User: The target is the bacterial toxin RelE4: MLIGAFMQNRPVRWLALALEDLHEIAAYLAEKDSDAGKQIAQCVWNAGQSLASMPSRGRAGRVAGTRELVLVDFPYFIAYRVVKSEVQILRVLHTARRYPQ
The starting binder is a nanobody: QVQLVESGGGLVQAGGSLRLSCAASGRTSSIKAMGWYRQAPGKQRELVAAIGTDGDTVYGDFVKGRFTISRGNAKNTVYLQMNSLSVEDTAVYYCAASLLSFLPIILGNEDAYKYWGQGTQVTVSS

Predicted starting complex, target first:
Amino acid sequence: MLIGAFMQNRPVRWLALALEDLHEIAAYLAEKDSDAGKQIAQCVWNAGQSLASMPSRGRAGRVAGTRELVLVDFPYFIAYRVVKSEVQILRVLHTARRYPQ
Amino acid sequence: QVQLVESGGGLVQAGGSLRLSCAASGRTSSIKAMGWYRQAPGKQRELVAAIGTDGDTVYGDFVKGRFTISRGNAKNTVYLQMNSLSVEDTAVYYCAASLLSFLPIILGNEDAYKYWGQGTQVTVSS
């Protein structure tokens, strides 16, 4: 049984800082293993894209109006917000990093 | 630090072709991707095509095989061959460049493009 009018896919938009975060993670990991950086970046990307159909998957975020998706296999979380037209990926941060600054 | 200059726009009849060029200058060795976006009056800017330094490409859905992005030998020039033009293609076409190295699937993400040209008008008459 499908839930009718409440099921909506929203496009996922990765904002500039989130893309920079992802680039830095991939570059950092590639120093040790060139394939590991790409693999981790792909996994983070896929987790962020899953929010199109599962926007409530993350927990309520530390910043009002945001949510945080903690990645099970990696020490990173995705900070995002859900607006009427889209899911916006704001940051990809190490779980030990200070946030918000 | 990077400047982008578009050329090749103009007036063309429906069904015709145009070739847009974009030349980058400045600190061009740091460019990892270049692309074309367009904006018609009253509409949001939208991806036309993008190309990475490794040759991966992405196209907007409306392109439907009519346009082709390519890079010149100098790596700091990109071209957009536009065929089978229609009135709906009338817009200002902007060149854009990114310093971020991306997975191919995100090559068309507008927010990754830090540098933008002034735009060149393409007008398609019926």
């Amino acid at each position: 049984m499908l839930i009718g009018a409440f099921m909506q896919n929203r496009p996922v938009r990765w904002l500039a800082l989130a893309l920079e975060d992802l680039h830095e993670i991939a570059a950092y990991l590639a120093e040790k293993d060139s394939d590991a950086g790409k693999q981790i970046a792909q996994c983070v990307w896929n987790a962020g894209q899953s929010l199109a159909s599962m926007p409530s998957r993350g927990r309520a975020g530390r910043v009002a109006g945001t949510r945080e998706l903690v990645l099970v296999d990696f020490p990173y979380f995705i900070a995002y917000r859900v607006v009427k037209s889209e899911v916006q990926i704001l940051r990809v941060l190490h779980t030990a990093r200070r946030y918000p600054q | 630090q990077v400047q982008l200059v578009e050329s090749g726009g103009g007036l063309v009849q429906a069904g015709g072709s145009l070739r847009l060029s974009c030349a980058a200058s400045g600190r061009t060795s740091s460019i990892k991707a270049m692309g074309w976006y367009r904006q018609a009056p009253g509409k949001q800017r939208e991806l036309v095509a993008a190309i990475g330094t490794d040759g991966d490409t992405v196209y907007g859905d409306f392109v439907k095989g009519r346009f082709t992005i390519s890079r010149g030998n100098a790596k700091n020039t990109v071209y957009l061959q536009m065929n089978s033009l229609s009135v709906e293609d009338t817009a200002v076409y902007y060149c854009a460049a990114s310093l971020l190295s991306f997975l191919p699937i995100i090559l068309g993400n507008e927010d990754a493009y830090k540098y933008w040209g002034q735009g060149t008008q393409v007008t398609v008459s019926s």
Where do they meet?

Advisor: The nanobody's CDR3 loop lies against a mostly helical face of the toxin. With each chain numbered sequentially, binder L100 rests on target L19, E20 and H23, and binder S101 makes a backbone hydrogen bond to that histidine. Binder L103, I105 and N109 touch target A41, W45 and L19, respectively, while binder D111 forms a salt bridge with target R13. All structures and binding effects here are computed, not measured.

User: Each substitution goes into the best binder so far, the template. Is D111Y expected to enhance or reduce affinity?

Advisor: It is expected to reduce it. Tyrosine lacks the negative charge that pairs with target R13, and the design has no reliable placement on the toxin. The lost salt bridge or the bulky ring could be responsible. The starting design remains the template.

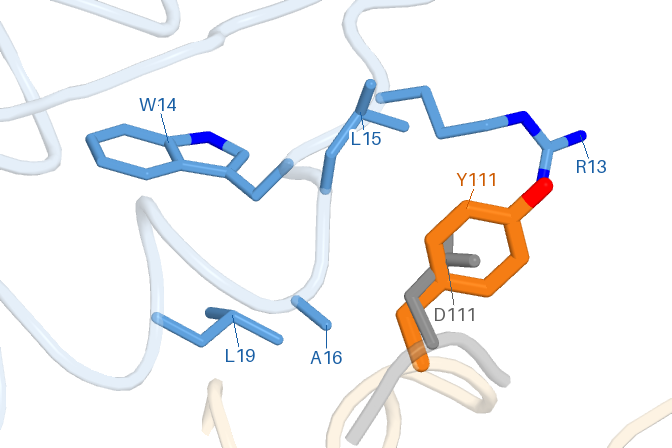
D111Y near target R13, W14 and L19, with the old side chain gray, the new one orange and target residues blue. Here and below, any dashes link polar atoms that lie close in one sampled model; the discussion ignores those that don't recur across predictions.

User: Is the N109G variant going to bind the target worse?

Advisor: Yes, it is predicted to bind worse. Glycine removes the side chain that leans on target L19, and the binding mode becomes uncertain. It also frees the backbone, which may loosen the loop. Binder N109 stays.

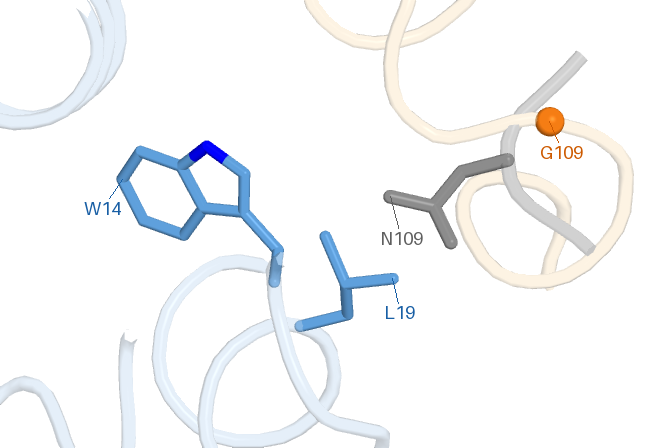
N109G beside target W14 and L19.

User: Would I105F disrupt binding?

Advisor: No, it enhances predicted binding. Isoleucine reaches only target W45, whereas phenylalanine keeps that contact and extends to L22, A41 and Q42. The larger, flat ring probably fills a mostly nonpolar hollow between these helical residues. This design becomes the template.

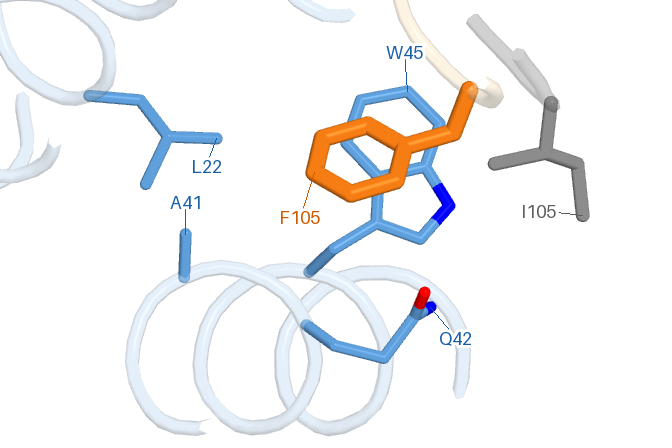
I105F among target L22, A41, Q42 and W45.

User: Should L100G be considered a gain-of-binding variant?

Advisor: No, it is predicted to lose binding. Leucine covers target L19, E20 and H23, and even the polar ones among these offer carbon surface to pack against. Glycine has no side chain to do that, and no clear pose emerges. The template keeps L100.

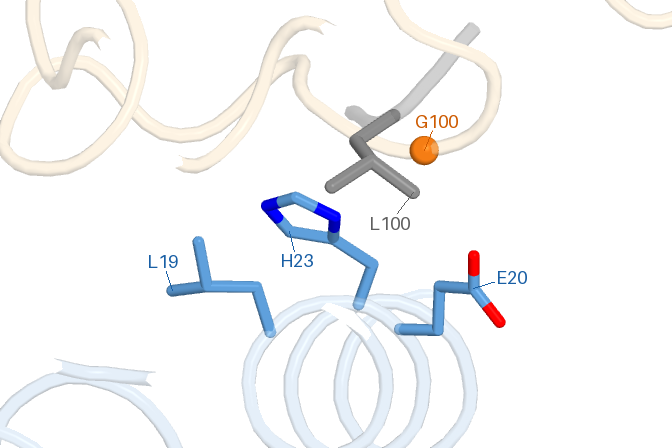
L100G facing target L19, E20 and H23.

User: Is L100I with D111T expected to raise or lower affinity?

Advisor: It is expected to lower it, so neither is kept. Isoleucine branches closer to the backbone than the leucine lying on target L19, E20 and H23, and threonine cannot form the salt bridge to target R13. The new contacts are uncertain, and the effects cannot be separated.

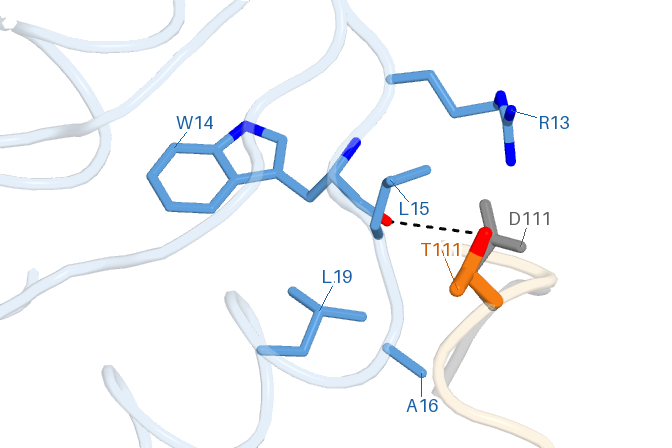
D111T near target R13, W14 and L19.

User: Is a design with S101G and D111N going to bind worse?

Advisor: No, better, according to the prediction. Binder N111 trades the salt bridge with target R13 for a hydrogen bond to the backbone of target W14, a job that suits an amide able to both donate and accept. Binder position 101 only grazes target H23 before and after, while neighbouring F102 gains contact with target A27. Either substitution could supply the benefit, but a negative charge at 111 appears dispensable. Both enter the template.

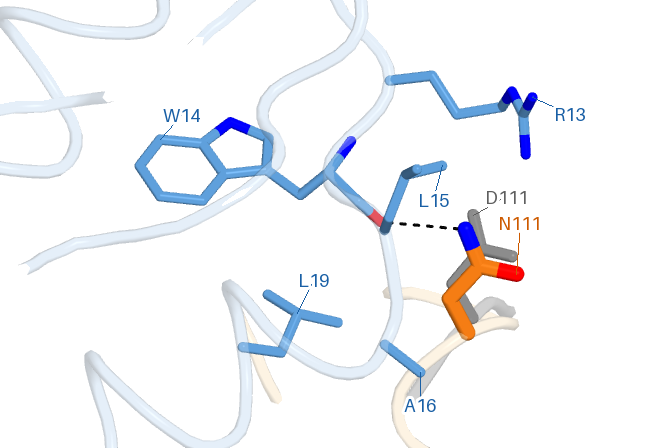
D111N alongside target R13, W14 and L15.

User: Would L103W disrupt binding to the target?

Advisor: Yes, modelled binding is weaker. Leucine touches target K38 and A41; tryptophan keeps A41 but exchanges K38 for A26. Binder F102 also loses target A27, suggesting that the large ring displaces its neighbour. L103 stays in the template.

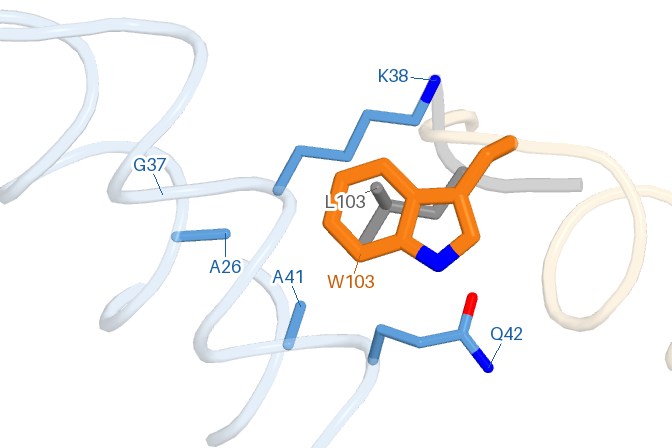
L103W among target A26, K38 and A41.

User: Should F105W with N111W count as a gain-of-binding variant?

Advisor: No, it shows a large predicted loss and is dropped. The nanobody can no longer be placed with confidence. Tryptophan may be too big for the hollow beside target W45, or a poor replacement for the small amide bonded to target W14, or both.

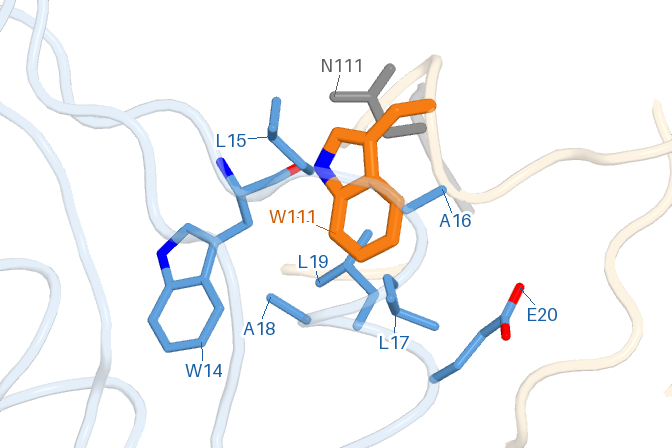
N111W laid onto the earlier design's pose, near target W14, L15, A16 and L19.

User: Is N109Q expected to be affinity-enhancing or affinity-reducing?

Advisor: It is expected to be enhancing. Glutamine carries the same amide on a chain one carbon longer, which apparently lets it reach target W45 while still touching L19. Elsewhere, binder L103 picks up target A26. Q109 joins the template.

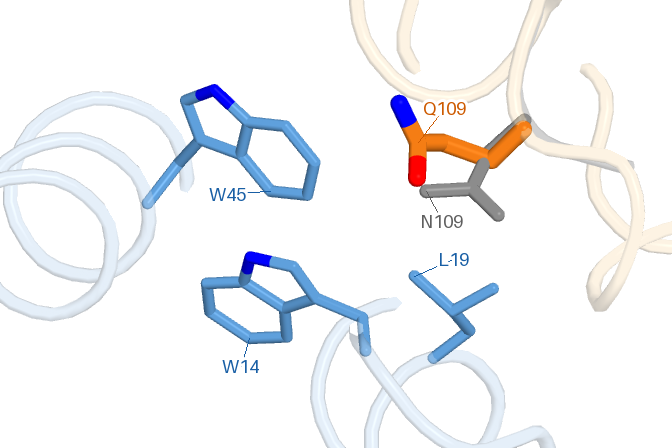
N109Q with target W14, L19 and W45.

User: Is the variant with F105V and Q109I going to bind worse?

Advisor: Yes, far worse in the prediction. In the template, F105 spans target L22, A41, Q42 and W45, and Q109 bridges target L19 and W45. Both replacements are shorter and branch near the backbone, so they may fall short of these surfaces, though no dependable pose confirms it. Neither is carried forward.

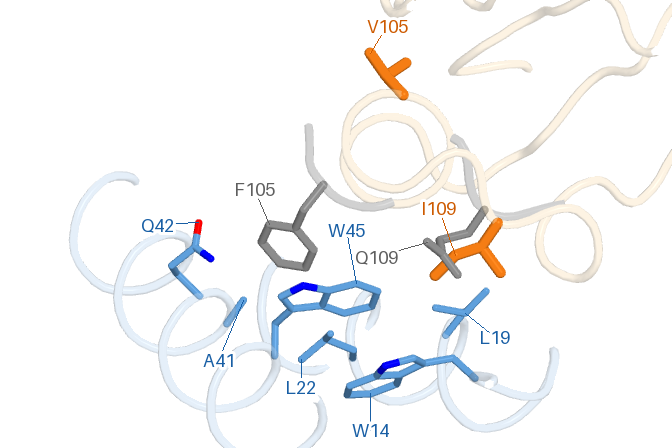
F105V and Q109I laid onto the earlier design's pose, near target L19, L22, A41 and W45.

User: Would L103N together with F105Y disrupt binding?

Advisor: Yes, severe disruption is predicted, and the template stands. Asparagine puts a polar amide where leucine meets target A26 and A41, and tyrosine adds a hydroxyl to the ring beside target L22 and W45. Burying polar groups without partners is costly, which may explain the loss, but the geometry is unresolved and neither substitution can be singled out.

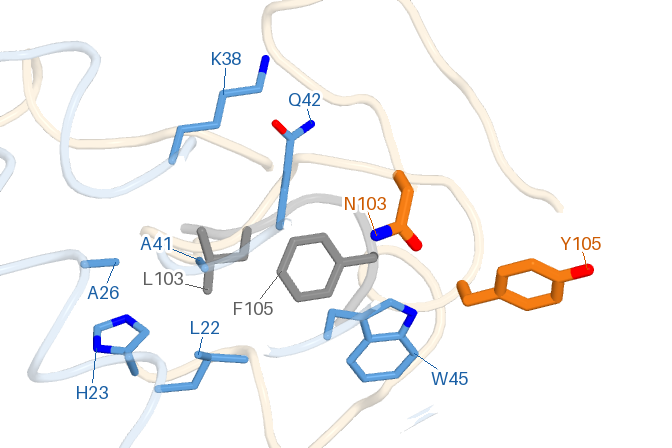
L103N and F105Y near target L22, A26, A41 and W45.

User: Should F105L alone be considered a gain-of-binding variant?

Advisor: No, computed binding falls sharply. With leucine in place of the ring that contacts target L22, A41, Q42 and W45, there is no convincing bound arrangement. Hydrophobicity alone seems insufficient, and phenylalanine's reach and flat face probably matter. F105 is retained.

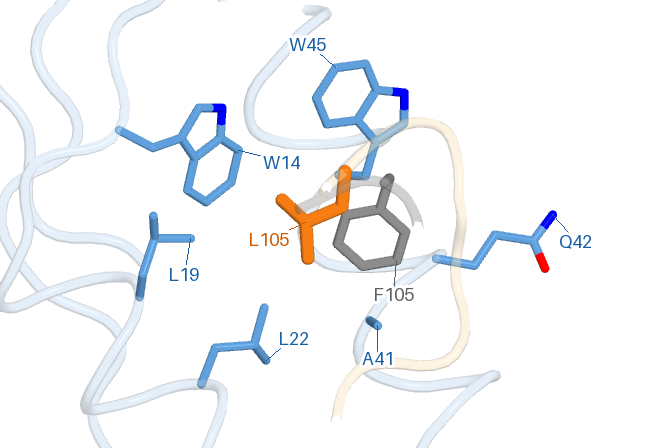
F105L among target L22, A41, Q42 and W45.

User: Is M34V with Q109N expected to enhance or reduce affinity?

Advisor: It is expected to reduce it, so both are left out. Returning to asparagine keeps target L19 but gives up W45, consistent with the earlier gain from glutamine. Binder position 34, in CDR1, has no steady target contact with either side chain, although an indirect effect is possible.

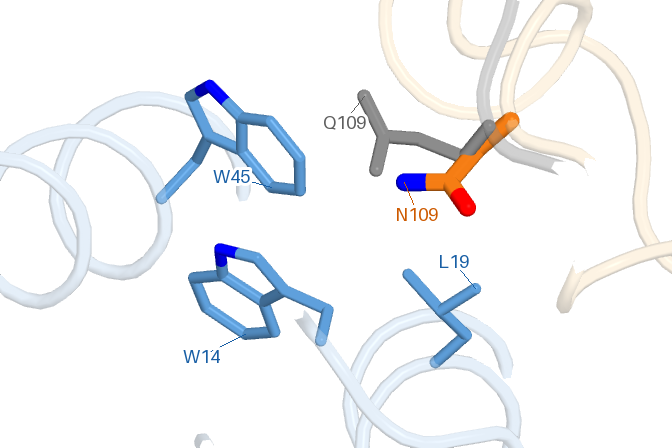
Q109N beside target W14, L19 and W45.

User: Is the design with A33S and G108S going to bind worse?

Advisor: No, it is predicted to bind better and becomes the template. Neither position, 33 in CDR1 or 108 in CDR3, holds a lasting target contact before or after, so direct contacts do not explain the gain. Binder I106 does newly settle against target L22 and H23, hinting that one or both serines adjust the loop's shape.

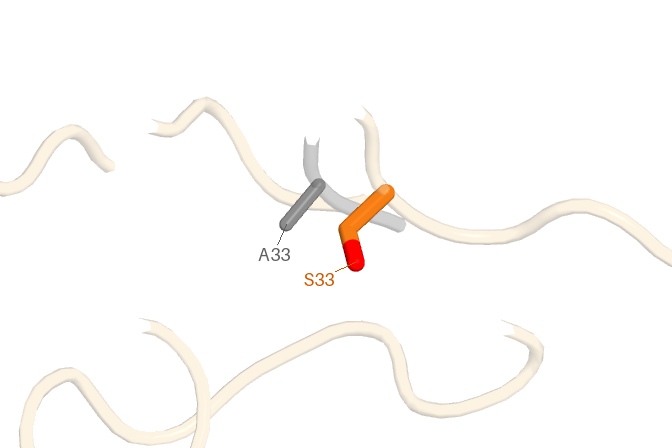
A33S, with no target residue close enough to be drawn.

User: Would G101D with L103K disrupt binding?

Advisor: Yes, predicted binding is badly disrupted, and neither is adopted. In the current template, G101 makes a backbone hydrogen bond to target H23, and L103 lies against target A26 and K38. Aspartate could strain a backbone shape that glycine allows, while lysine could be repelled by target K38. The variant's placement is too uncertain to tell.

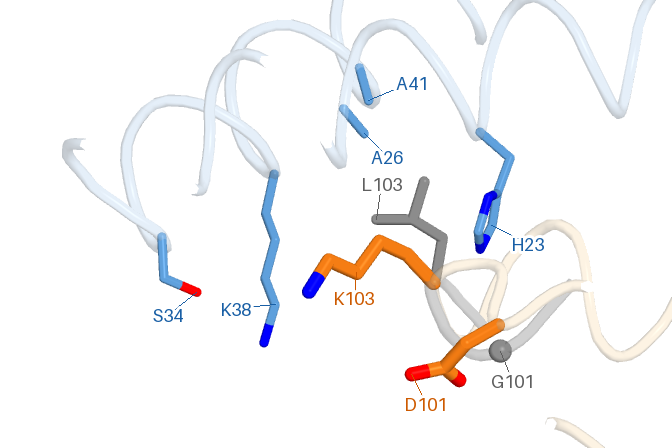
G101D and L103K laid onto the earlier design's pose, near target H23, A26 and K38.

User: Should F105V by itself be considered a gain of binding?

Advisor: No, a large loss is predicted. Valine keeps target W45 but loses L22, A41 and Q42, presumably leaving the hollow underfilled. A salt bridge appears between binder D56 and target K38 without making up the difference. The template is unchanged.

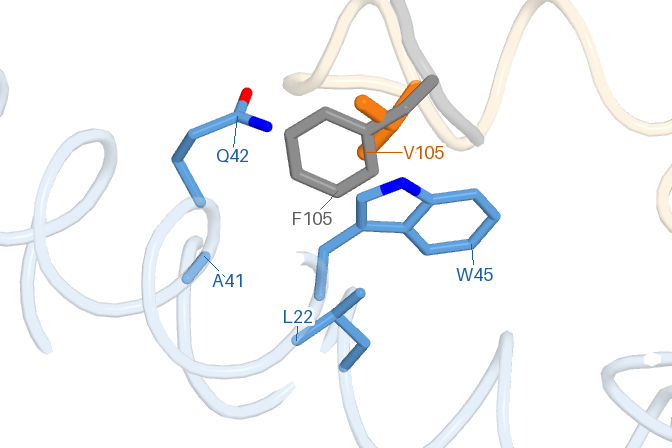
F105V facing target L22, A41, Q42 and W45.

User: Is L100I with A112L expected to raise or lower affinity?

Advisor: It is expected to lower it greatly. Binder I100 keeps target E20 and H23 but loses L19, which binder position 112 only brushes as either alanine or leucine. The loop also seems to shift: binder G101 loses its hydrogen bond to target H23, and binder I106 moves from target L22 and H23 to L19. A new salt bridge from binder D54 to target K38 and contact between binder L103 and target L22 do not compensate. Either substitution may contribute, and neither is kept.

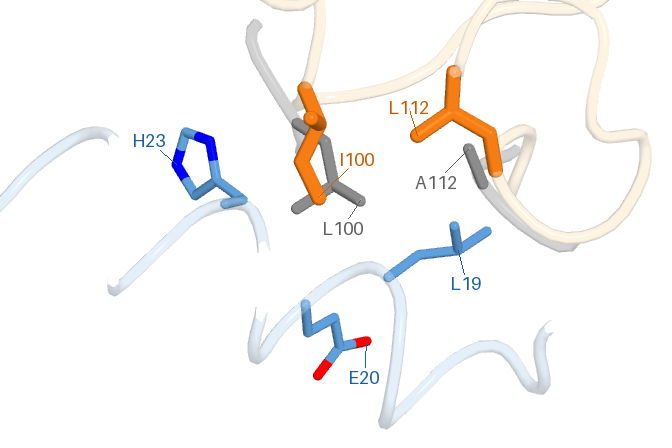
L100I and A112L near target L19, E20 and H23.

User: Which design is best overall?

Advisor: The one carrying A33S, S101G, I105F, G108S, N109Q and D111N. It is predicted to bind far better than the starting nanobody, with a confidently modelled interface.
Its sequence is: QVQLVESGGGLVQAGGSLRLSCAASGRTSSIKSMGWYRQAPGKQRELVAAIGTDGDTVYGDFVKGRFTISRGNAKNTVYLQMNSLSVEDTAVYYCAASLLGFLPFILSQENAYKYWGQGTQVTVSS

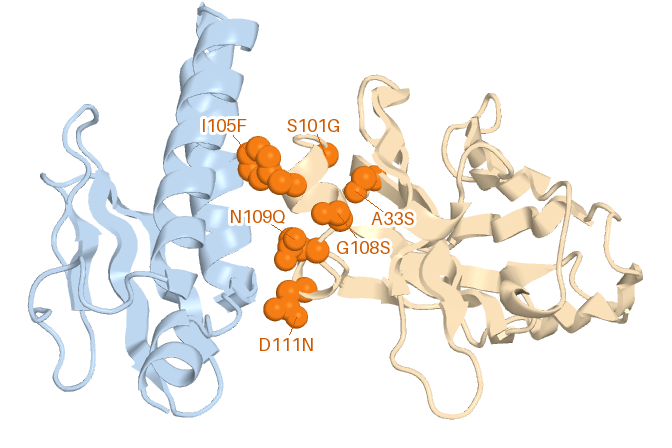
The final complex, with the target pale blue, the binder pale orange and side chains that differ from the start as orange spheres.

User: What does this target want from a binder?

Advisor: The predictions favor a CDR3 that lays closely fitted nonpolar side chains across the target's helices. The clearest preference is phenylalanine at binder 105, against target L22, A41, Q42 and W45. Leucine is favored at 100, over target L19, E20 and H23, and at 103, between target A26 and K38. Binder F102 covers target H23, A26 and A27, and binder I106 meets target L22 and H23, though neither position is varied here.

Around that core, the predictions favor neutral amides: glutamine at 109, long enough to touch target L19 and W45, and asparagine at 111, bonded to the backbone of target W14. Glycine at 101 supplies a backbone hydrogen bond to target H23. Support for binder G101 and N111 comes only as a pair, as it does for the serines at 33 and 108.

They argue against aliphatic side chains at 105, glycine at 100 or 109, tryptophan at 103 and tyrosine at 111. Isoleucine at 100, aspartate at 101, polar or charged residues at 103 and larger rings at 105 also look risky, but appear only alongside other substitutions. Overall, predicted binding seems to reward matching the shape of this surface more than adding bulk or charge.